The surface covered by this antibody Fv took in helix, strand and loop on a helix-turn-helix domain-containing protein from Burkholderia. It mixed glutamates and arginines with hydrophobic side chains and ran out onto the target's C-terminal tail.

Target sequence: MSLHHENLAWEIELPSVKKIVLLAIARAANLNNRECCPSVQHLAFKCGLSESAVRSGIEALVELGLLEVMKVPGKGRVYRVMLGVEQPA

Starting design: VH: QVQLQESGAELMKPGASVKLSCKTSGYTLTAFYLEWLKQRPGHGLEWVGEIILMLGKMKYNEKFKGRATFTADTSSNMAYMQLSSLTTEDSAIYYCARNPIGRRGVLAYWGQGTSVTVSS VL: DIVMTQSPSSLSVSAGEKVTLSCKSSQSLLSKTVGMNMLAWYQQKPGQAPKLLIYGASKRYSGVPDRFTGSGSGTDFTLTISSVQAEDLAVYYCQNYFLGPVTFGAGTKLELK

Numbering runs sequentially along each chain, without an antibody scheme. Nothing was measured: the structures were computed, and each effect on binding was a call based on how a structure prediction model rated the interface.

At the start, heavy-chain CDR-H1 reached target Gly65, Glu68, Met82 and the tail, while CDR-H2 lay against the target's strand residues Arg34 and Arg80. CDR-H3 met target Ile12, Leu64, Gly65 and the tail. Light-chain CDR-L1 covered the target helix from Glu59 to Leu64. Each variant was built on, and compared with, the best design so far, called the working design.

The first variant, heavy-chain Y27D+I52V+R103I with light-chain F98M, ranked far worse. Heavy-chain residue 27 moved from target Gln87 to Val85, and Ile103 in CDR-H3 only grazed target Ile12, Leu64 and Leu66. Packing on target Arg34 and Gly65 was lost elsewhere, but no single swap could be blamed.

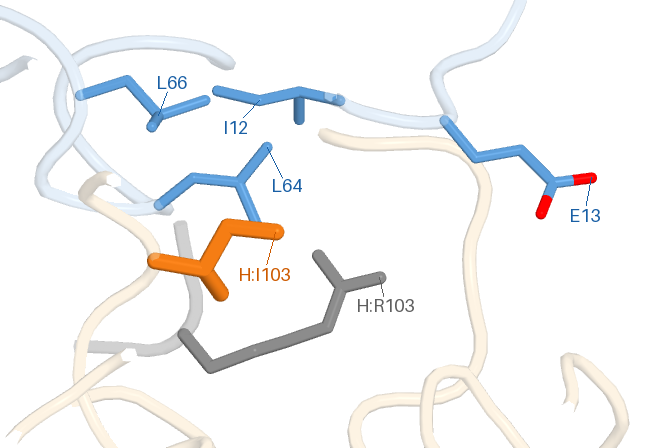
Heavy-chain R103I, with the old side chain gray, the new one orange and target Ile12, Glu13, Leu64 and Leu66 blue. In every panel, a dashed line is a polar contact in that particular model; some don't hold up in repeat predictions, and the text doesn't count them.

Heavy-chain Y33H, in CDR-H1, was far inferior by the score. Tyrosine had rested on target Gly65 and hydrogen-bonded to Glu68, whereas histidine scarcely reached either. The shorter side chain probably could not span that distance.

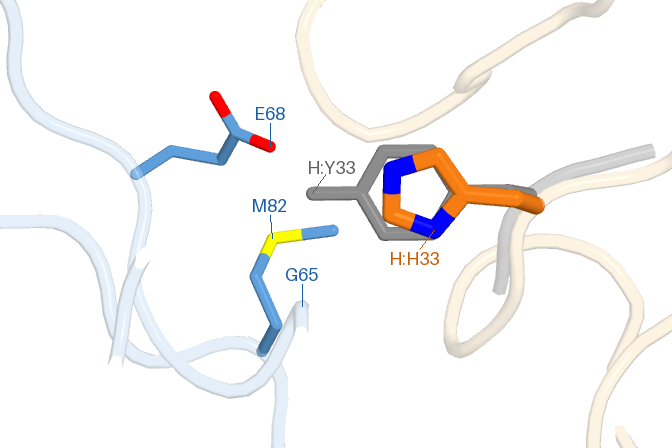
Heavy-chain Y33H beside target Gly65, Glu68 and Met82.

With heavy-chain Y27R+K57Y+R103S+R104V, predicted affinity fell sharply. Heavy-chain Tyr27 had lain against target Gln87, and heavy-chain Arg104 against target Gly65. The variant could not be placed reliably, so its new contacts were unknown.

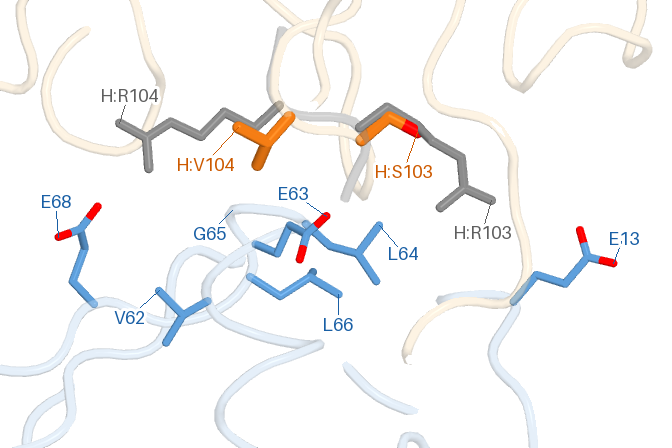
Heavy-chain R104V+R103S laid onto the earlier design's pose, near target Glu13, Leu64, Gly65 and Glu68.

Heavy-chain I101P, in CDR-H3, ranked better and became the working design. Isoleucine had touched target Ile12, Gly84 and Glu86, with a backbone hydrogen bond to the last. Proline, which has no amide hydrogen, kept only the packing on Glu86. However, heavy-chain Val2 and Tyr27 now met that glutamate too, and heavy-chain Gly26 bonded backbone to backbone with target Gln87. A stiffer loop may have helped the tail settle against these residues.

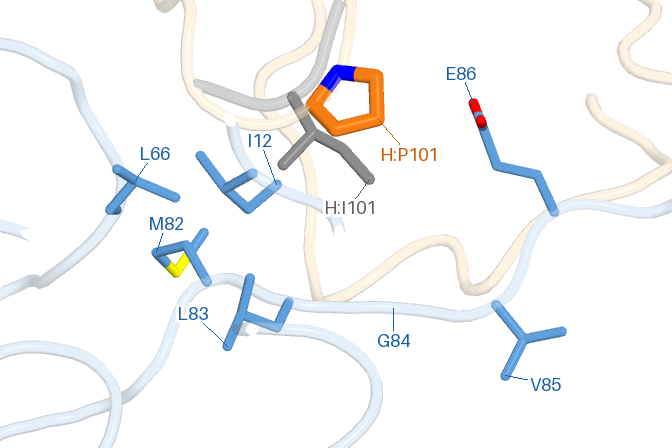
Heavy-chain I101P with target Ile12, Gly84, Val85 and Glu86.

Heavy-chain R103Q was predicted to be neutral and was not kept. The arginine's hydrogen bond to the target Glu13 backbone gave way to a glancing contact with target Leu64, and light-chain Lys59 lost its salt bridge to the same glutamate. These links apparently contributed little.

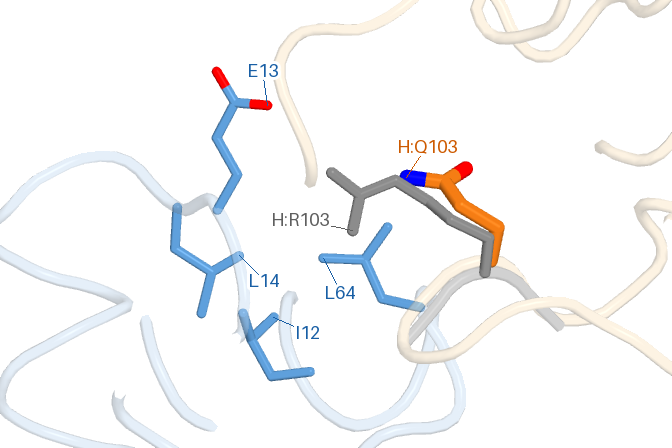
Heavy-chain R103Q near target Ile12, Glu13, Leu14 and Leu64.

Combining heavy-chain Y27V+Y33Q with light-chain S31K+T33I was predicted to be strongly deleterious. It replaced both CDR-H1 tyrosines, a serine bonded to target Glu63 and a threonine resting on target Glu59 and Ala60. No dependable pose emerged to show which loss mattered.

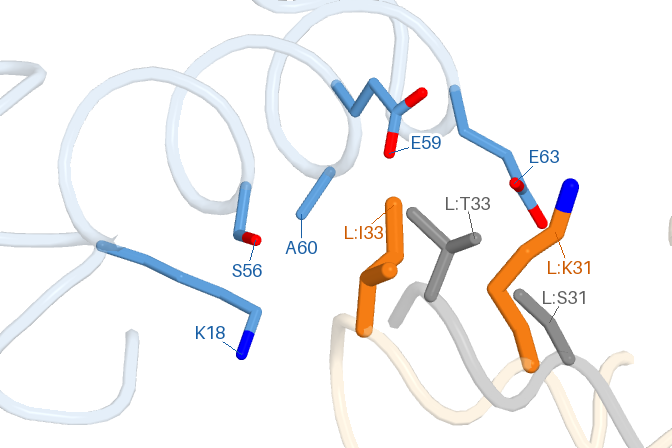
Light-chain T33I+S31K laid onto the earlier design's pose, beside target Glu59, Ala60 and Glu63.

Heavy-chain Y33K+I52K+K57Y+R103W ranked far worse. Target Glu68 had held a hydrogen bond from heavy-chain Tyr33 and a salt bridge with heavy-chain Lys57. New lysines nearby might seem a fair exchange, but the complex was too uncertain to interpret, suggesting that complementary charge was not enough.

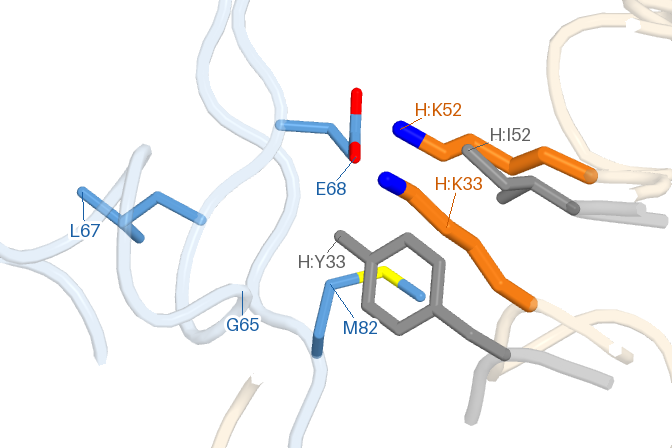
Heavy-chain Y33K+I52K laid onto the earlier design's pose, near target Gly65, Glu68 and Met82.

For heavy-chain I52N+M54A+L55S with light-chain G100N, predicted affinity rose, and all four swaps entered the working design. In CDR-H2, Asn52 hydrogen-bonded to target Glu68, which isoleucine had only brushed. Heavy-chain Ala54 still met target Arg80, while heavy-chain Ser55 gave up leucine's packing on target Glu68, Met70 and Arg80. Light-chain Asn100 made no lasting contact. Elsewhere, heavy-chain Thr30 gained hydrogen bonds to target Arg34, and heavy-chain Lys57 and Arg104 lost salt bridges to target Glu68. A smaller, more polar CDR-H2 may have suited these charged strands, though no swap was tested alone.

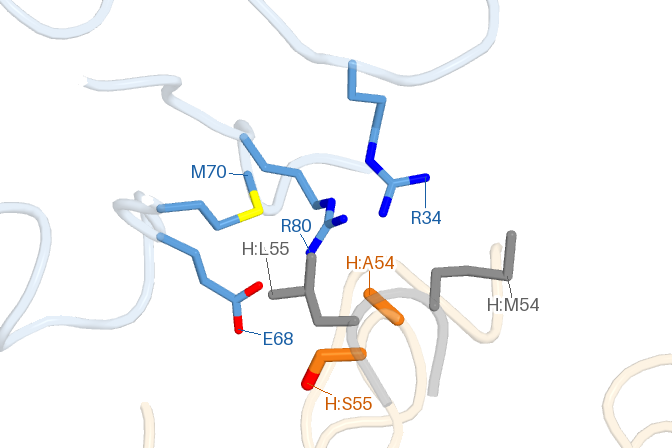
Heavy-chain M54A+L55S with target Arg34, Glu68, Met70 and Arg80.

Light-chain G35E, in CDR-L1, left predicted affinity about level and was not adopted. Glycine had no stable partner, whereas glutamate formed a salt bridge with target Lys18. The cost of taking water away from both charges may have offset their attraction.

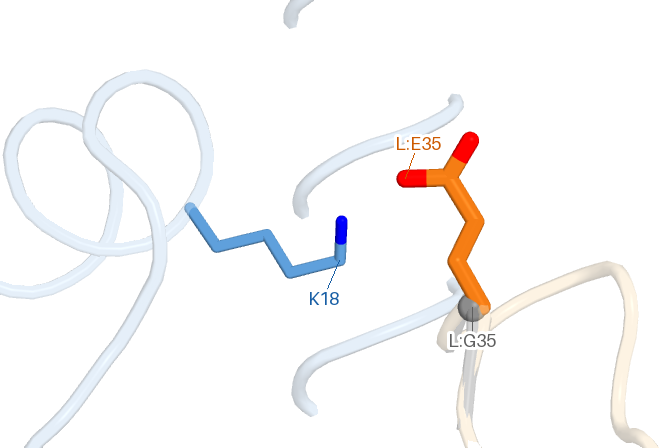
Light-chain G35E beside target Lys18.

Heavy-chain M58T, in CDR-H2, was inferior by the score. Neither residue held a contact with the target, and heavy-chain Tyr33 even gained packing on target Glu68. The contacts did not explain this result.

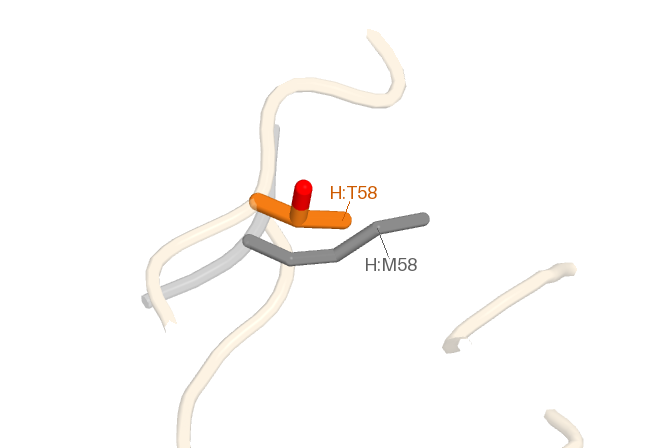
Heavy-chain M58T, with no target residue close enough to draw.

Predicted affinity fell steeply with heavy-chain Y33G. The swap removed the ring that covered target Gly65 and Met82, along with the hydroxyl available to Glu68, and left no trustworthy pose. As with histidine, this pointed to a need for tyrosine's reach and polar tip.

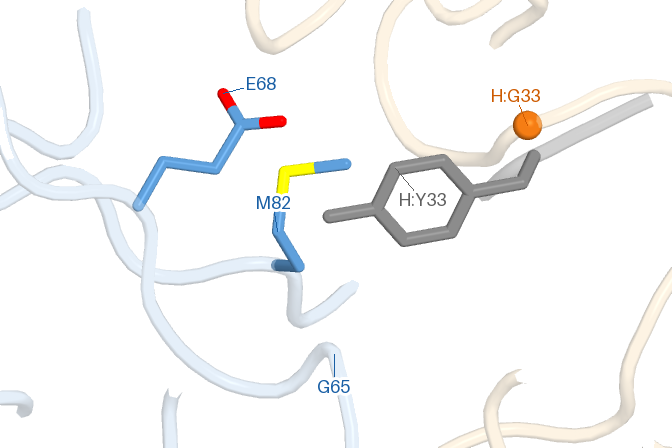
Heavy-chain Y33G laid onto the earlier design's pose, with target Gly65, Glu68 and Met82.

Heavy-chain Y27I ranked far worse. Isoleucine lay on target Val85 instead of Glu86, the pose shifted, and heavy-chain Gln1, Val2 and Gly26 lost contacts with the tail. New contacts elsewhere in CDR-H1 did not compensate. The flat ring probably positioned the tail in a way that a branched side chain could not.

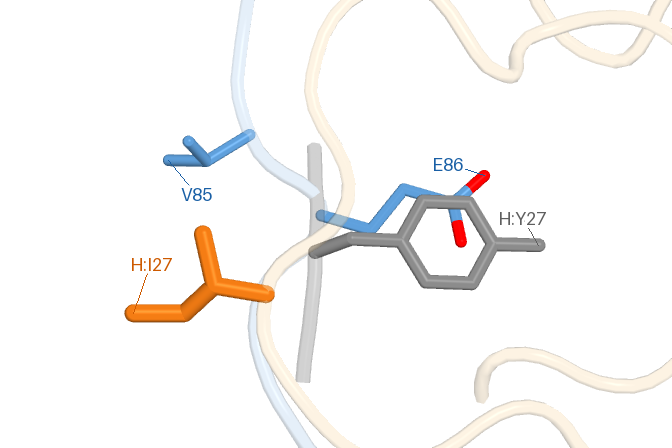
Heavy-chain Y27I next to target Val85 and Glu86.

Heavy-chain G26S+Y33W+A54L with light-chain K59W was far inferior by the score. In an altered pose, heavy-chain Leu54 spread across target Arg34, Arg80 and Met82, but neither tryptophan found a steady partner. The replaced residues' bonds to target Gln87, Glu68 and Glu13 were gone, which plausibly outweighed the added packing.

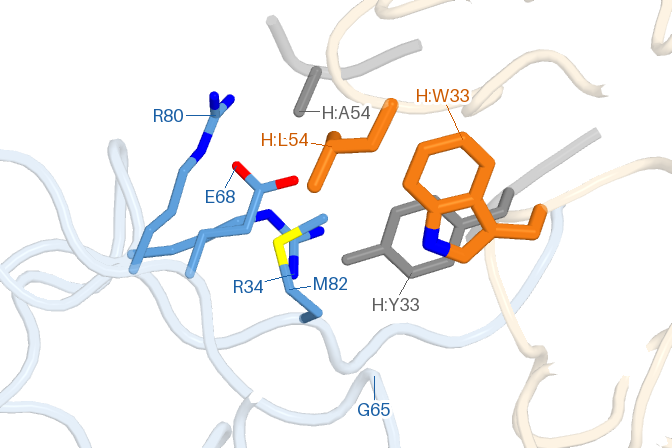
Heavy-chain A54L+Y33W among target Arg34, Gly65, Glu68, Arg80 and Met82.

Heavy-chain F32R, in CDR-H1, was predicted to be deleterious. Phenylalanine had rested on target Gly84 and Glu86. Arginine made a salt bridge with that glutamate but also brought its positive charge close to target Arg34. The binder shifted and lost tail contacts from heavy-chain Gln1, Val2 and Gly26, so repulsion and displacement may have cost more than the bridge gained.

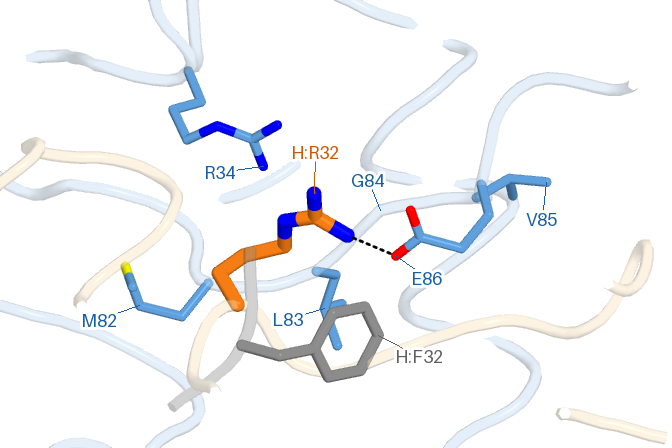
Heavy-chain F32R with target Arg34 and Met82 through Glu86.

Heavy-chain G26L+T30M+F32M with light-chain V34I ranked far worse. The original heavy-chain residues had engaged target Arg34 and the tail, and the light-chain valine had sat on target Ala60, Glu63 and Leu64. Without a reliable placement, the cause could not be traced.

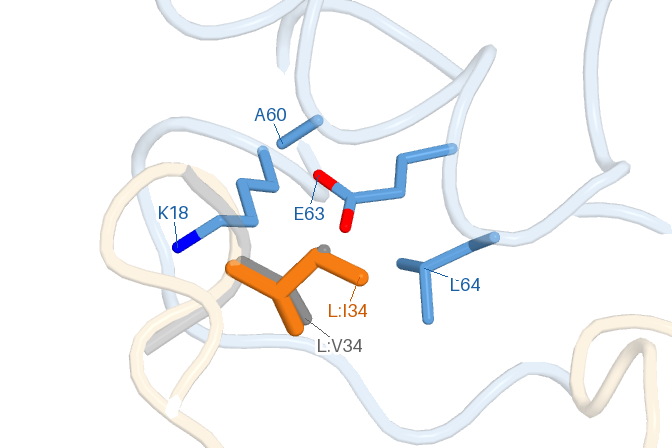
Light-chain V34I near target Lys18, Ala60, Glu63 and Leu64.

Heavy-chain N52W was predicted to be strongly deleterious. Tryptophan pressed on target Glu68, Arg80 and Met82 but lacked asparagine's hydrogen bond to the glutamate, and heavy-chain Thr30 lost its bonds to target Arg34. The bulky ring probably crowded a site better served by polar contacts.

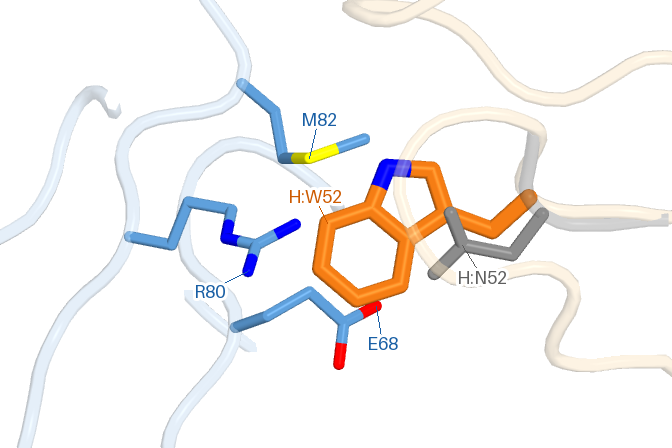
Heavy-chain N52W beside target Glu68, Arg80 and Met82.

With heavy-chain G26H, predicted affinity fell. Histidine kept the backbone bond to target Gln87 and added packing there, so the contacts offered no explanation. Glycine's backbone freedom may have mattered at the start of CDR-H1.

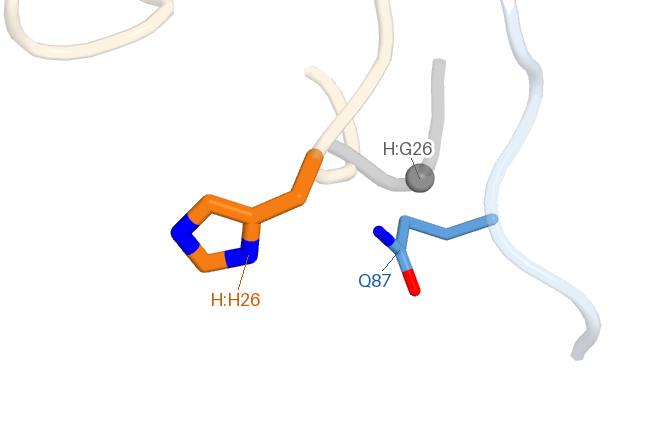
Heavy-chain G26H next to target Gln87.

The best design overall carried heavy-chain I52N+M54A+L55S+I101P and light-chain G100N, and it ranked far better than the start, with a confidently predicted interface.

Final design: VH: QVQLQESGAELMKPGASVKLSCKTSGYTLTAFYLEWLKQRPGHGLEWVGEINLASGKMKYNEKFKGRATFTADTSSNMAYMQLSSLTTEDSAIYYCARNPPGRRGVLAYWGQGTSVTVSS VL: DIVMTQSPSSLSVSAGEKVTLSCKSSQSLLSKTVGMNMLAWYQQKPGQAPKLLIYGASKRYSGVPDRFTGSGSGTDFTLTISSVQAEDLAVYYCQNYFLNPVTFGAGTKLELK

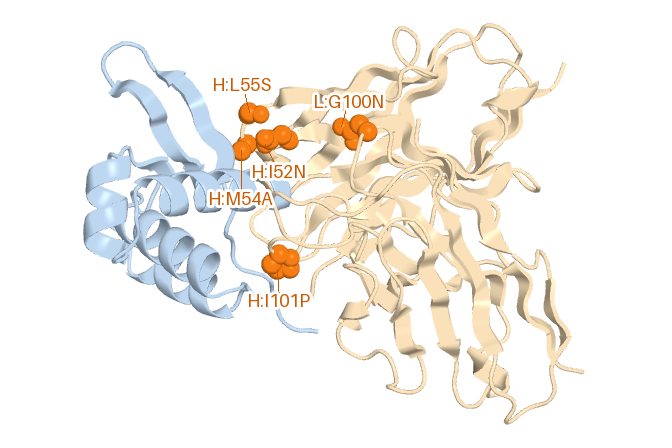
The whole final complex, with the target pale blue, the binder pale orange and side chains that differ from the start as orange spheres.

The predictions favored a binder that held the target's tail and neighbouring strands together. Around target Glu86, they favored aromatic heavy-chain Tyr27 and Phe32 and a rigid Pro101, accompanied by heavy-chain Val2 and a salt bridge from heavy-chain Arg98. Heavy-chain Gly26 and Thr28 bonded to the tail's backbone. At target Glu68, they favored hydrogen bonds from heavy-chain Tyr33 and a compact Asn52, the latter as part of a smaller CDR-H2 with Ala54 and Ser55, while heavy-chain Thr30 bonded to target Arg34. Light-chain Ser31, Thr33 and Val34 covered the target helix with small side chains, though none was tested alone.

The predictions disfavored replacing either of those heavy-chain tyrosines, adding bulk at heavy-chain positions 26 or 52, putting arginine at heavy-chain position 32, or exchanging heavy-chain Met58 for threonine. Links to target Glu13 and Lys18 appeared to matter little, and extra contacts brought no predicted benefit when the hold on the tail or on target Glu68 was disturbed.